# Point mutations in a minibinder against a Micrococcaceae calcium-binding protein

A tryptophan, its broad indole ring set among tyrosine, isoleucine and acidic side chains on a surface of β-strands, was the landmark of the site studied here. The target was a calcium-binding protein from Micrococcaceae, and the binder was a helical miniprotein of 72 residues. All structures and binding effects were computational estimates that would have to be confirmed by experiment.

Target sequence: MEVPTARRVRNAAAGLILAVTLIAGTTPAQASERPIDITGYSVSSLTVADSNCRNVTVKASSKVKSDYDDAYAIIDVTRNGGVVHSLWFENRKVSDRATICPSWDGLGAYKVGPADVSASYSYWDSYYQSTWTEYVDYTDRTSKTFYVRGKTKSSLTAKRSGSKVALTAKAQVYSPEKYRYGQYNAKKAKFQVKSGNSWKTLKTVNLKKGTAKLTVKQSKKKSYRLSIPTASWATATNSKSVSK

Starting binder sequence: MTFAEKLFKRLAVSVAKETGLFEEFQDIIRNGGLKDAEKLLNYMELYDDFSPSTLFLFKKWIEHKEREEREK

Here is the predicted structure of the unmutated complex.
């Protein structure tokens, strides 16, 4: 937890000189409290099937100390360490919208936070006959990850030859940079066969050029599918089942 | 990195995204001073071309730069 460092400056309007005498005072630099203490963020992951920019709503849970005249937080939404959008919260504003343009900002993991917080308050010092302003600046390291994922499509075909069934699986994922679906080299995709009310995994494979094949020995008519798990940048998907 | 520098970095991203003319914006600020920055902010506030976020960041950056001058 970062401890706020308080600084005091004379307002230009006050016209008096003695900032040095304030160094010895009790300050928020001893800081058992923060002007805005962010305890969490609420933000939903996105699935994209087009390249349009869109907004996500980010809400913060926070504890705000009312003693400050001007308190605000600036919060980055980042991807791979690069700033995508900056949000601000102030006073009673605890929600803001981040604009994400997937064709430019990309797919994958996004992070909300850390935030940079600044606050001030002013008071009249009757000894020096002037208005003084105290400042507190700090970083709130609270953060949350959310995902922007390309929509996926999958399919399975099956061909029987005697006691063997040849399965061919294909997958696509939306590419915002290319404004179209393209081949999806999904990892840990599962060829599955229906067993009662559930699905049994026959084999786990990685797709190459958006394709994978599997031949199984099976004399009886069965239903098959391809199941692809969620990735940080692409949605989970199950193909339509095929009976052979 | 100072708090003002952190604000300016964010302002740069916002101006680049909204106008594509960040270098022109940066040159105005670099060649002038806080008075020129205040005039530019007043100009930007008269026109609806800039988001509330961009205007907020610019206002706060000016305030922090003014604070830095007083603390010298």
């Amino acid at each position: 937890m970062e401890v706020p460092t308080a600084r005091r400056v004379r307002n230009a309007a006050a016209g008096l000189i003695l900032a040095v005498t304030l160094i010895a005072g009790t300050t928020p630099a001893q800081a058992s409290e923060r002007p805005i203490d962010i305890t969490g963020y609420s933000v939903s992951s996105l699935t994209v099937a087009d390249s349009n920019c869109r907004n996500v709503t980010v809400k913060a849970s926070s504890k705000v100390k009312s003693d400050y005249d001007d308190a605000y937080a600036i919060i980055d939404v980042t991807r791979n360490g690069g700033v995508v959008h900056s949000l601000w919260f102030e006073n009673r504003k605890v929600s803001d919208r981040a604009t994400i343009c997937p064709s430019w900002d990309g797919l994958g993991a996004y992070k909300v936070g850390p935030a940079d917080v600044s606050a001030s308050y002013s008071y009249w010092d009757s000894y020096y006959q002037s208005t003084w302003t105290e400042y507190v600046d700090y970083t709130d390291r609270t953060s949350k990850t959310f995902y922007v994922r390309g929509k996926t499509k999958s399919s399975l075909t099956a061909k029987r030859s005697g006691s063997k069934v040849a399965l061919t699986a294909k997958a696509q994922v939306y590419s915002p940079e290319k404004y179209r679906y393209g081949q999806y080299n999904a990892k840990k995709a599962k060829f599955q066969v229906k067993s009662g009310n559930s699905w049994k995994t026959l084999k786990t494979v990685n797709l190459k050029k958006g394709t994978a094949k599997l031949t199984v020995k099976q004399s009886k008519k069965k239903s098959y599918r391809l199941s692809i798990p969620t990735a940080s940048w692409a949605t989970a998907t199950n193909s339509k089942s095929v009976s052979k | 990195m100072t708090f003002a520098e952190k604000l300016f970095k964010r302002l740069a991203v916002s101006v680049a995204k909204e106008t594509g003319l960040f270098e022109e914006f940066q040159d105005i600020i670099r060649n002038g001073g806080l008075k020129d920055a205040e005039k530019l902010l007043n100009y930007m506030e008269l026109y609806d071309d800039f988001s509330p976020s961009t205007l907020f960041l610019f206002k706060k950056w000016i305030e922090h730069k003014e604070r830095e001058e007083r603390e010298k």

At the outset, the binder met the target through helices 1 and 4. Each mutant was made from, and compared with, the working design, meaning the best design up to that point.

## Leu55Ile

Leu55Ile, in binder helix 4, left computed binding about the same. Neither isomer made lasting contact with the target, which probably explained the indifference. Leucine was retained.

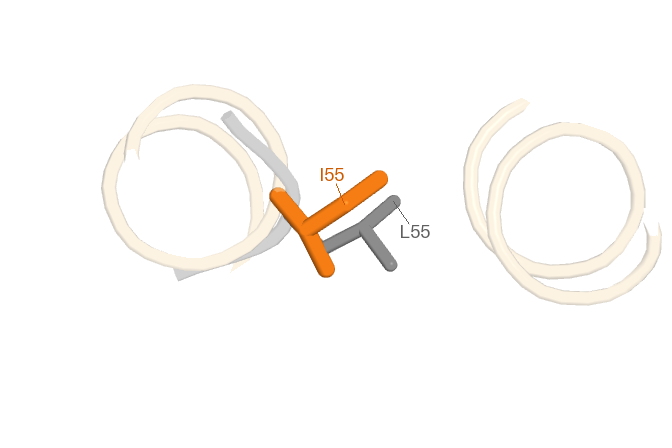
Leu55Ile is shown with the old side chain gray and the new one orange; target residues, blue in close-ups, are too distant to appear here. Here and below, any dashes link polar atoms that lie close in one sampled model; a bond that most other predictions lack is treated as absent in the text.

## Lys60Leu

The helix 4 mutation Lys60Leu was computed to be unfavorable and was dropped. The lysine had formed a salt bridge with target Asp70 and rested against target Tyr72. The mutant could not be placed reliably on the target, so its contacts were unknown, but leucine's inability to pair with a carboxylate was a plausible cause.

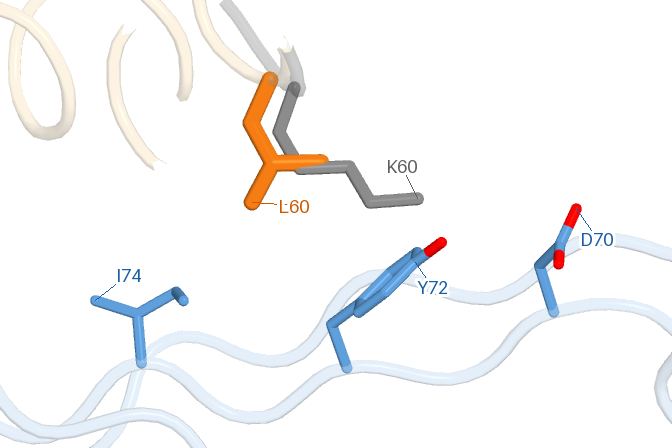
Lys60Leu is shown with target Asp70, Tyr72 and Ile74.

## Phe3Arg

Predicted affinity was higher with Phe3Arg, in helix 1. The phenylalanine had lain against target Tyr72, Asp116, Val117, Ser118 and Asp137, a largely polar setting for a nonpolar ring. Arginine formed salt bridges with those aspartates and hydrogen-bonded to target Ser118 and the backbone of Val117 and Tyr138. Its charged, hydrogen-donating guanidinium apparently outweighed losses elsewhere: binder Arg10 stopped packing against target Asp116, and binder His64 lost its hydrogen bond to target Ser118. Arg3 entered the working design.

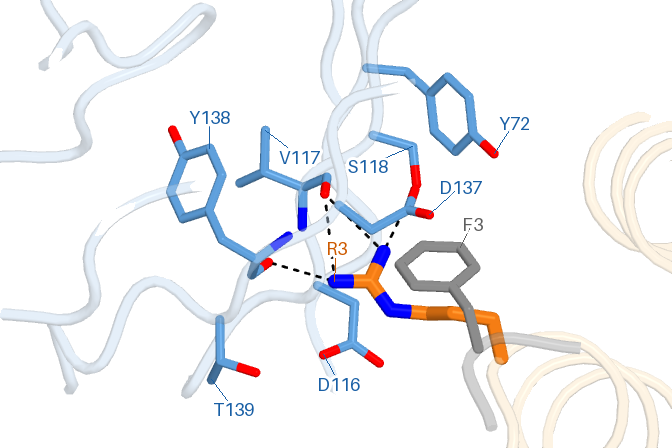
Phe3Arg is shown with target residues including Asp116, Val117, Ser118, Asp137 and Tyr138.

## Phe50Met

With Phe50Met, in a binder loop, the modelled interface improved greatly, and the mutation was carried forward. Neither side chain touched the target consistently, so direct contacts did not explain the gain. Elsewhere, binder Lys17 came to rest against target Thr99, and binder Phe22 against target Trp104. The more flexible methionine may have let the binder settle differently.

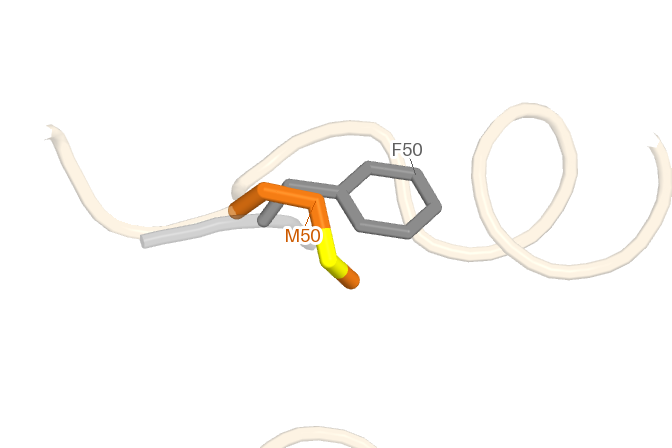
Phe50Met is shown with no target residue near enough to draw.

## Phe56Tyr

Computed binding went down with Phe56Tyr, in helix 4, so phenylalanine stayed. Its ring had nestled among target Tyr72, Ile74 and Trp88. Tyrosine kept the Trp88 contact and hydrogen-bonded to target Glu90, but left Tyr72 and Ile74. The polar bond seemingly did not repay the lost hydrophobic packing.

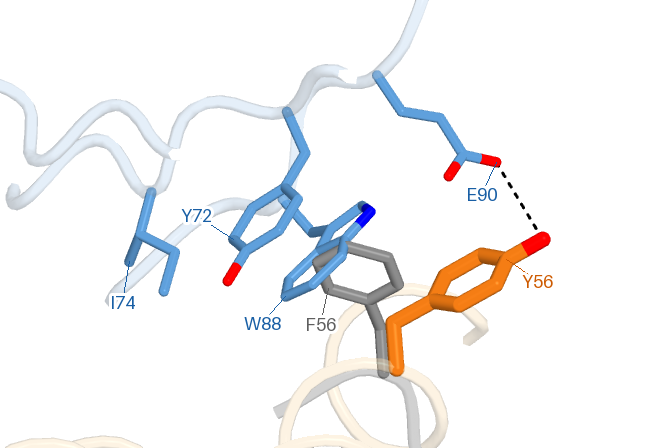
Phe56Tyr is shown with target Tyr72, Ile74, Trp88 and Glu90.

## Gln26Ile

The Gln26Ile mutant was expected to be a much weaker binder and was discarded. From helix 2, glutamine had leaned on target Trp104, whereas isoleucine found no stable partner. The shorter, β-branched side chain perhaps could not reach the indole, leaving its greater hydrophobicity unused.

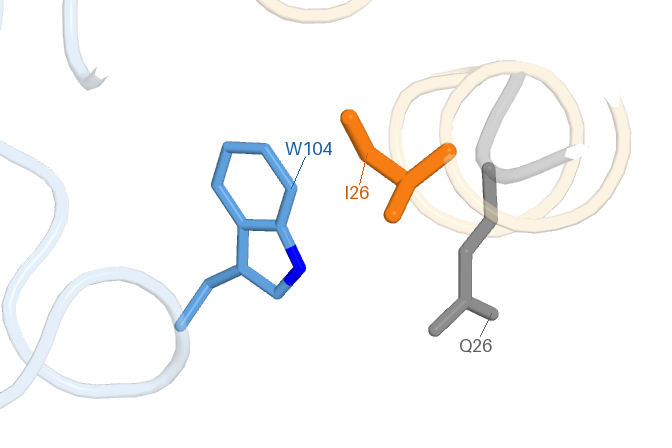
Gln26Ile is shown with target Trp104.

## Phe56Met

Phe56Met lowered predicted affinity and was not kept. Methionine held on to target Trp88 but lost Tyr72 and Ile74, suggesting that a slender chain could not span the patch as the ring had. The binder also shifted, bringing its Val13, Glu18 and Ser53 into contact with target Val84, His85 and Leu87, respectively. Meanwhile, binder Arg3 lost its salt bridge and packing with target Asp116 and its hydrogen bond to the Val117 backbone.

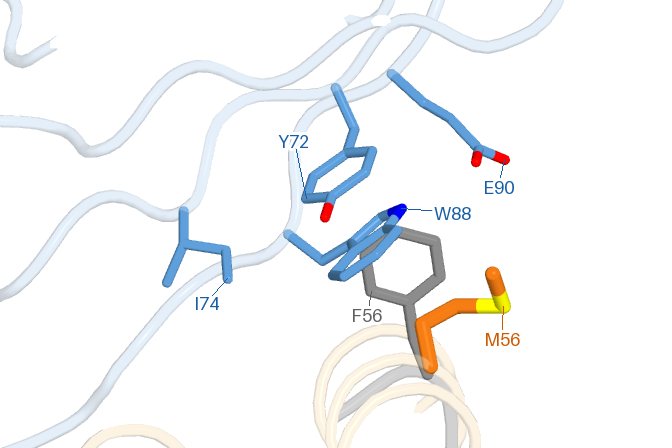
Phe56Met is shown with target Tyr72, Ile74, Trp88 and Glu90.

## Phe22Trp

The modelled interface deteriorated with the loop mutation Phe22Trp. Phenylalanine had fitted against target Cys101 and Trp104, while tryptophan made no persistent contact, possibly because its larger ring did not fit there. The working design kept Phe22.

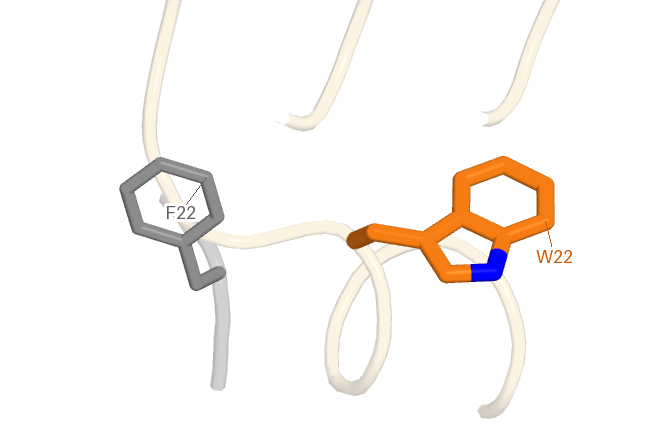
Phe22Trp is shown with the old binder overlaid on the new pose and no target residue close enough to draw.

## Arg10Lys

Arg10Lys, in helix 1, was computed to be strongly unfavorable and was rejected. Like arginine, lysine touched target Ile74 and Ser86 and formed salt bridges with target Asp76 and Asp116, so its own contacts did not explain the drop. Elsewhere, binder Lys17 gained packing against target Val84 and His85, but binder Arg3 lost its hydrogen bonds to the target backbone at Val117 and Tyr138. The cost may therefore have lain in how the helix was seated.

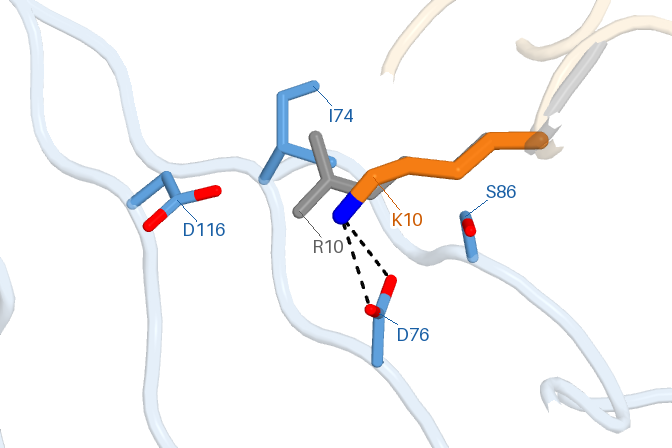
Arg10Lys is shown with target Ile74, Asp76, Ser86 and Asp116.

## Ser53Lys

Computed binding went up with Ser53Lys, in helix 4, and the mutation joined the working design. Serine had hydrogen-bonded to target Asp96. Lysine made a salt bridge with it and also hydrogen-bonded to the target backbone at Ser86 and Arg97, so both charge and reach probably helped. Binder Val13 and Lys17 additionally closed against target His85.

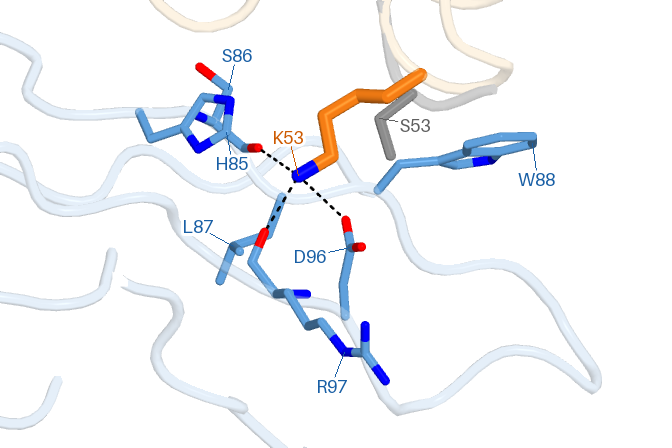
Ser53Lys is shown with target residues including His85, Ser86, Asp96 and Arg97.

## Phe56Tyr, repeated

In the new working design, Phe56Tyr left predicted affinity essentially unchanged and was not adopted. Tyrosine again gave up target Tyr72 and hydrogen-bonded to target Glu90, but this time it retained Ile74 as well as Trp88. Binder Lys53 also gained packing against target His85, Ser86 and Trp88. Either difference might have removed the earlier penalty.

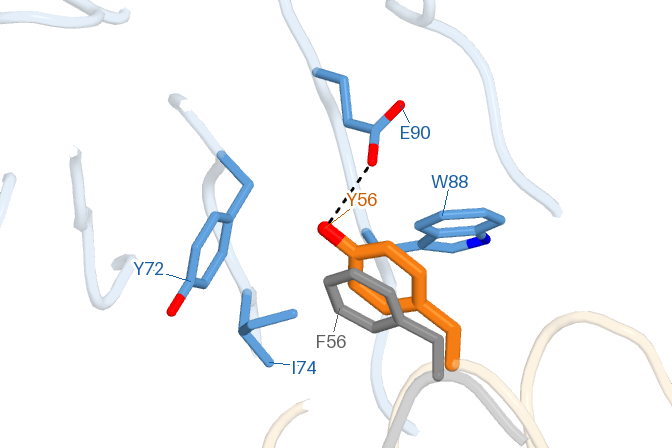
The repeated Phe56Tyr mutation is shown with target Tyr72, Ile74, Trp88 and Glu90.

## Arg70Lys

Arg70Lys, near the end of helix 4, was computed to be roughly neutral. Arginine had only grazed target Tyr135 and lysine made no sustained contact, so there was apparently little to lose. Arginine remained.

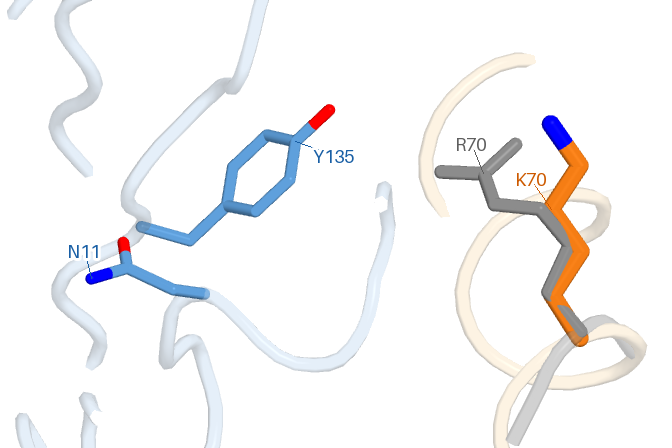
Arg70Lys is shown with target Asn11 and Tyr135.

## Lys17Arg

Lys17Arg, in helix 1, was expected to give a weaker binder and was set aside. Arginine preserved the salt bridge with target Asp105 and the hydrogen bonds to the target backbone at Val84 and Thr99. It still touched target His85, but packed against Val84 in place of Thr99. Binder Val13, Phe22 and Gln26 lost contact with target His85, Cys101 and Trp104, respectively, suggesting that the bulkier tip disturbed the surrounding fit.

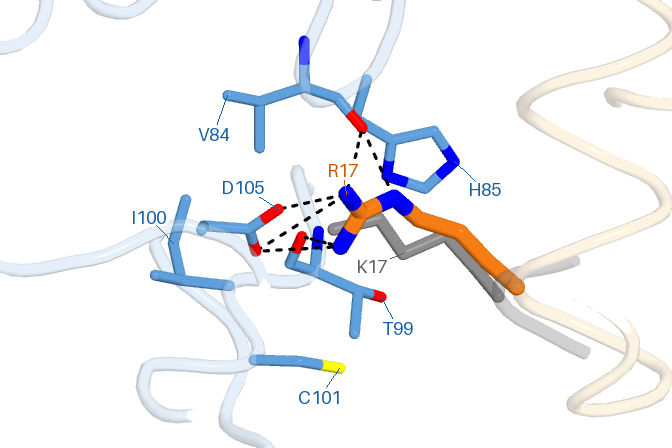
Lys17Arg is shown with target residues including Val84, His85, Thr99 and Asp105.

## Arg10Val

Predicted affinity was lower with Arg10Val, and arginine was retained. Valine reached only target Ser86, giving up the packing against target Ile74 and Asp76 and the salt bridges with Asp76 and Asp116. A new contact between binder Lys53 and target Trp88 did not compensate. Since lysine had kept the charge and still fared poorly, arginine's length and shape probably mattered here.

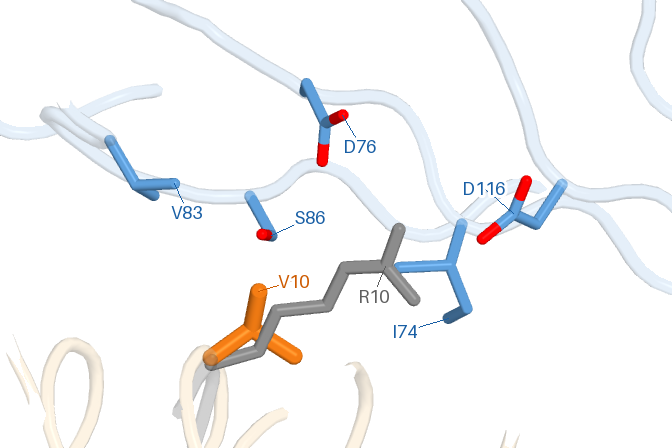
Arg10Val is shown with target Ile74, Asp76, Val83, Ser86 and Asp116.

## His64Arg

Computed binding held about level with His64Arg, in helix 4. Histidine's hydrogen bond to target Tyr72 gave way to one with target Ser118 and a salt bridge with target Asp137, while binder Arg70 gained a hydrogen bond to target Tyr135. Binder Arg3 and Arg67 already paired with that aspartate, so further charge may have added little. Histidine stayed.

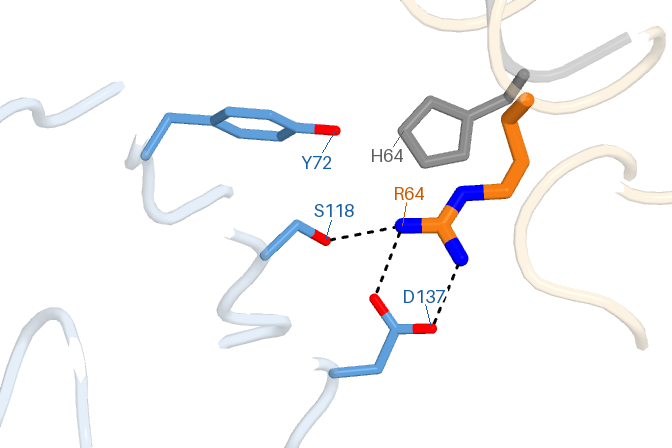
His64Arg is shown with target Tyr72, Ser118 and Asp137.

## The final design and the preferences of the site

The best design combined Phe3Arg, Phe50Met and Ser53Lys, and was expected to be a much stronger binder than the starting design. Its interface was predicted with confidence.

Final binder sequence: MTRAEKLFKRLAVSVAKETGLFEEFQDIIRNGGLKDAEKLLNYMELYDDMSPKTLFLFKKWIEHKEREEREK

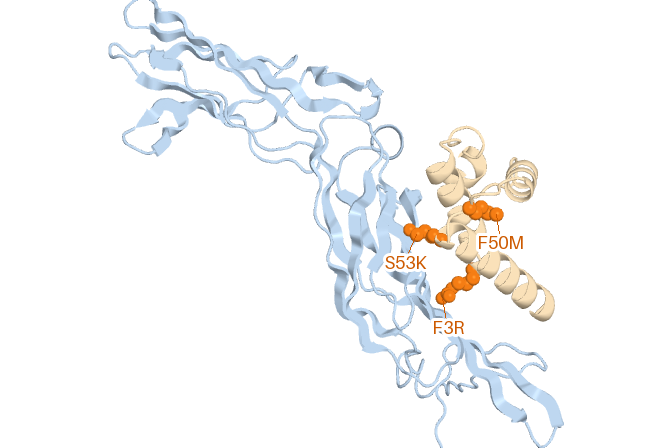
The whole final complex is shown with the target pale blue, the binder pale orange and the side chains that differ from the start as orange spheres.

The predictions favored long, positively charged binder side chains facing the target's aspartates: Arg3 at Asp116 and Asp137, Arg10 at Asp76 and Asp116, Lys17 at Asp105, Lys53 at Asp96, and Lys60 at Asp70. Those at positions 3, 17 and 53 also hydrogen-bonded to the target backbone. For packing, the models preferred binder Phe56 across target Tyr72, Ile74 and Trp88, and binder Phe22 and Gln26 against target Trp104. Methionine was favored at binder position 50, apparently indirectly, while positions 55, 64 and 70 tolerated the mutations tried.

The predictions argued against aliphatic replacements at binder positions 10, 26 and 60, a larger ring at 22, and methionine at 56, where tyrosine was at best neutral. They also argued against treating arginine and lysine as interchangeable: position 10 favored arginine and position 17 lysine, even though the swaps preserved their salt bridges.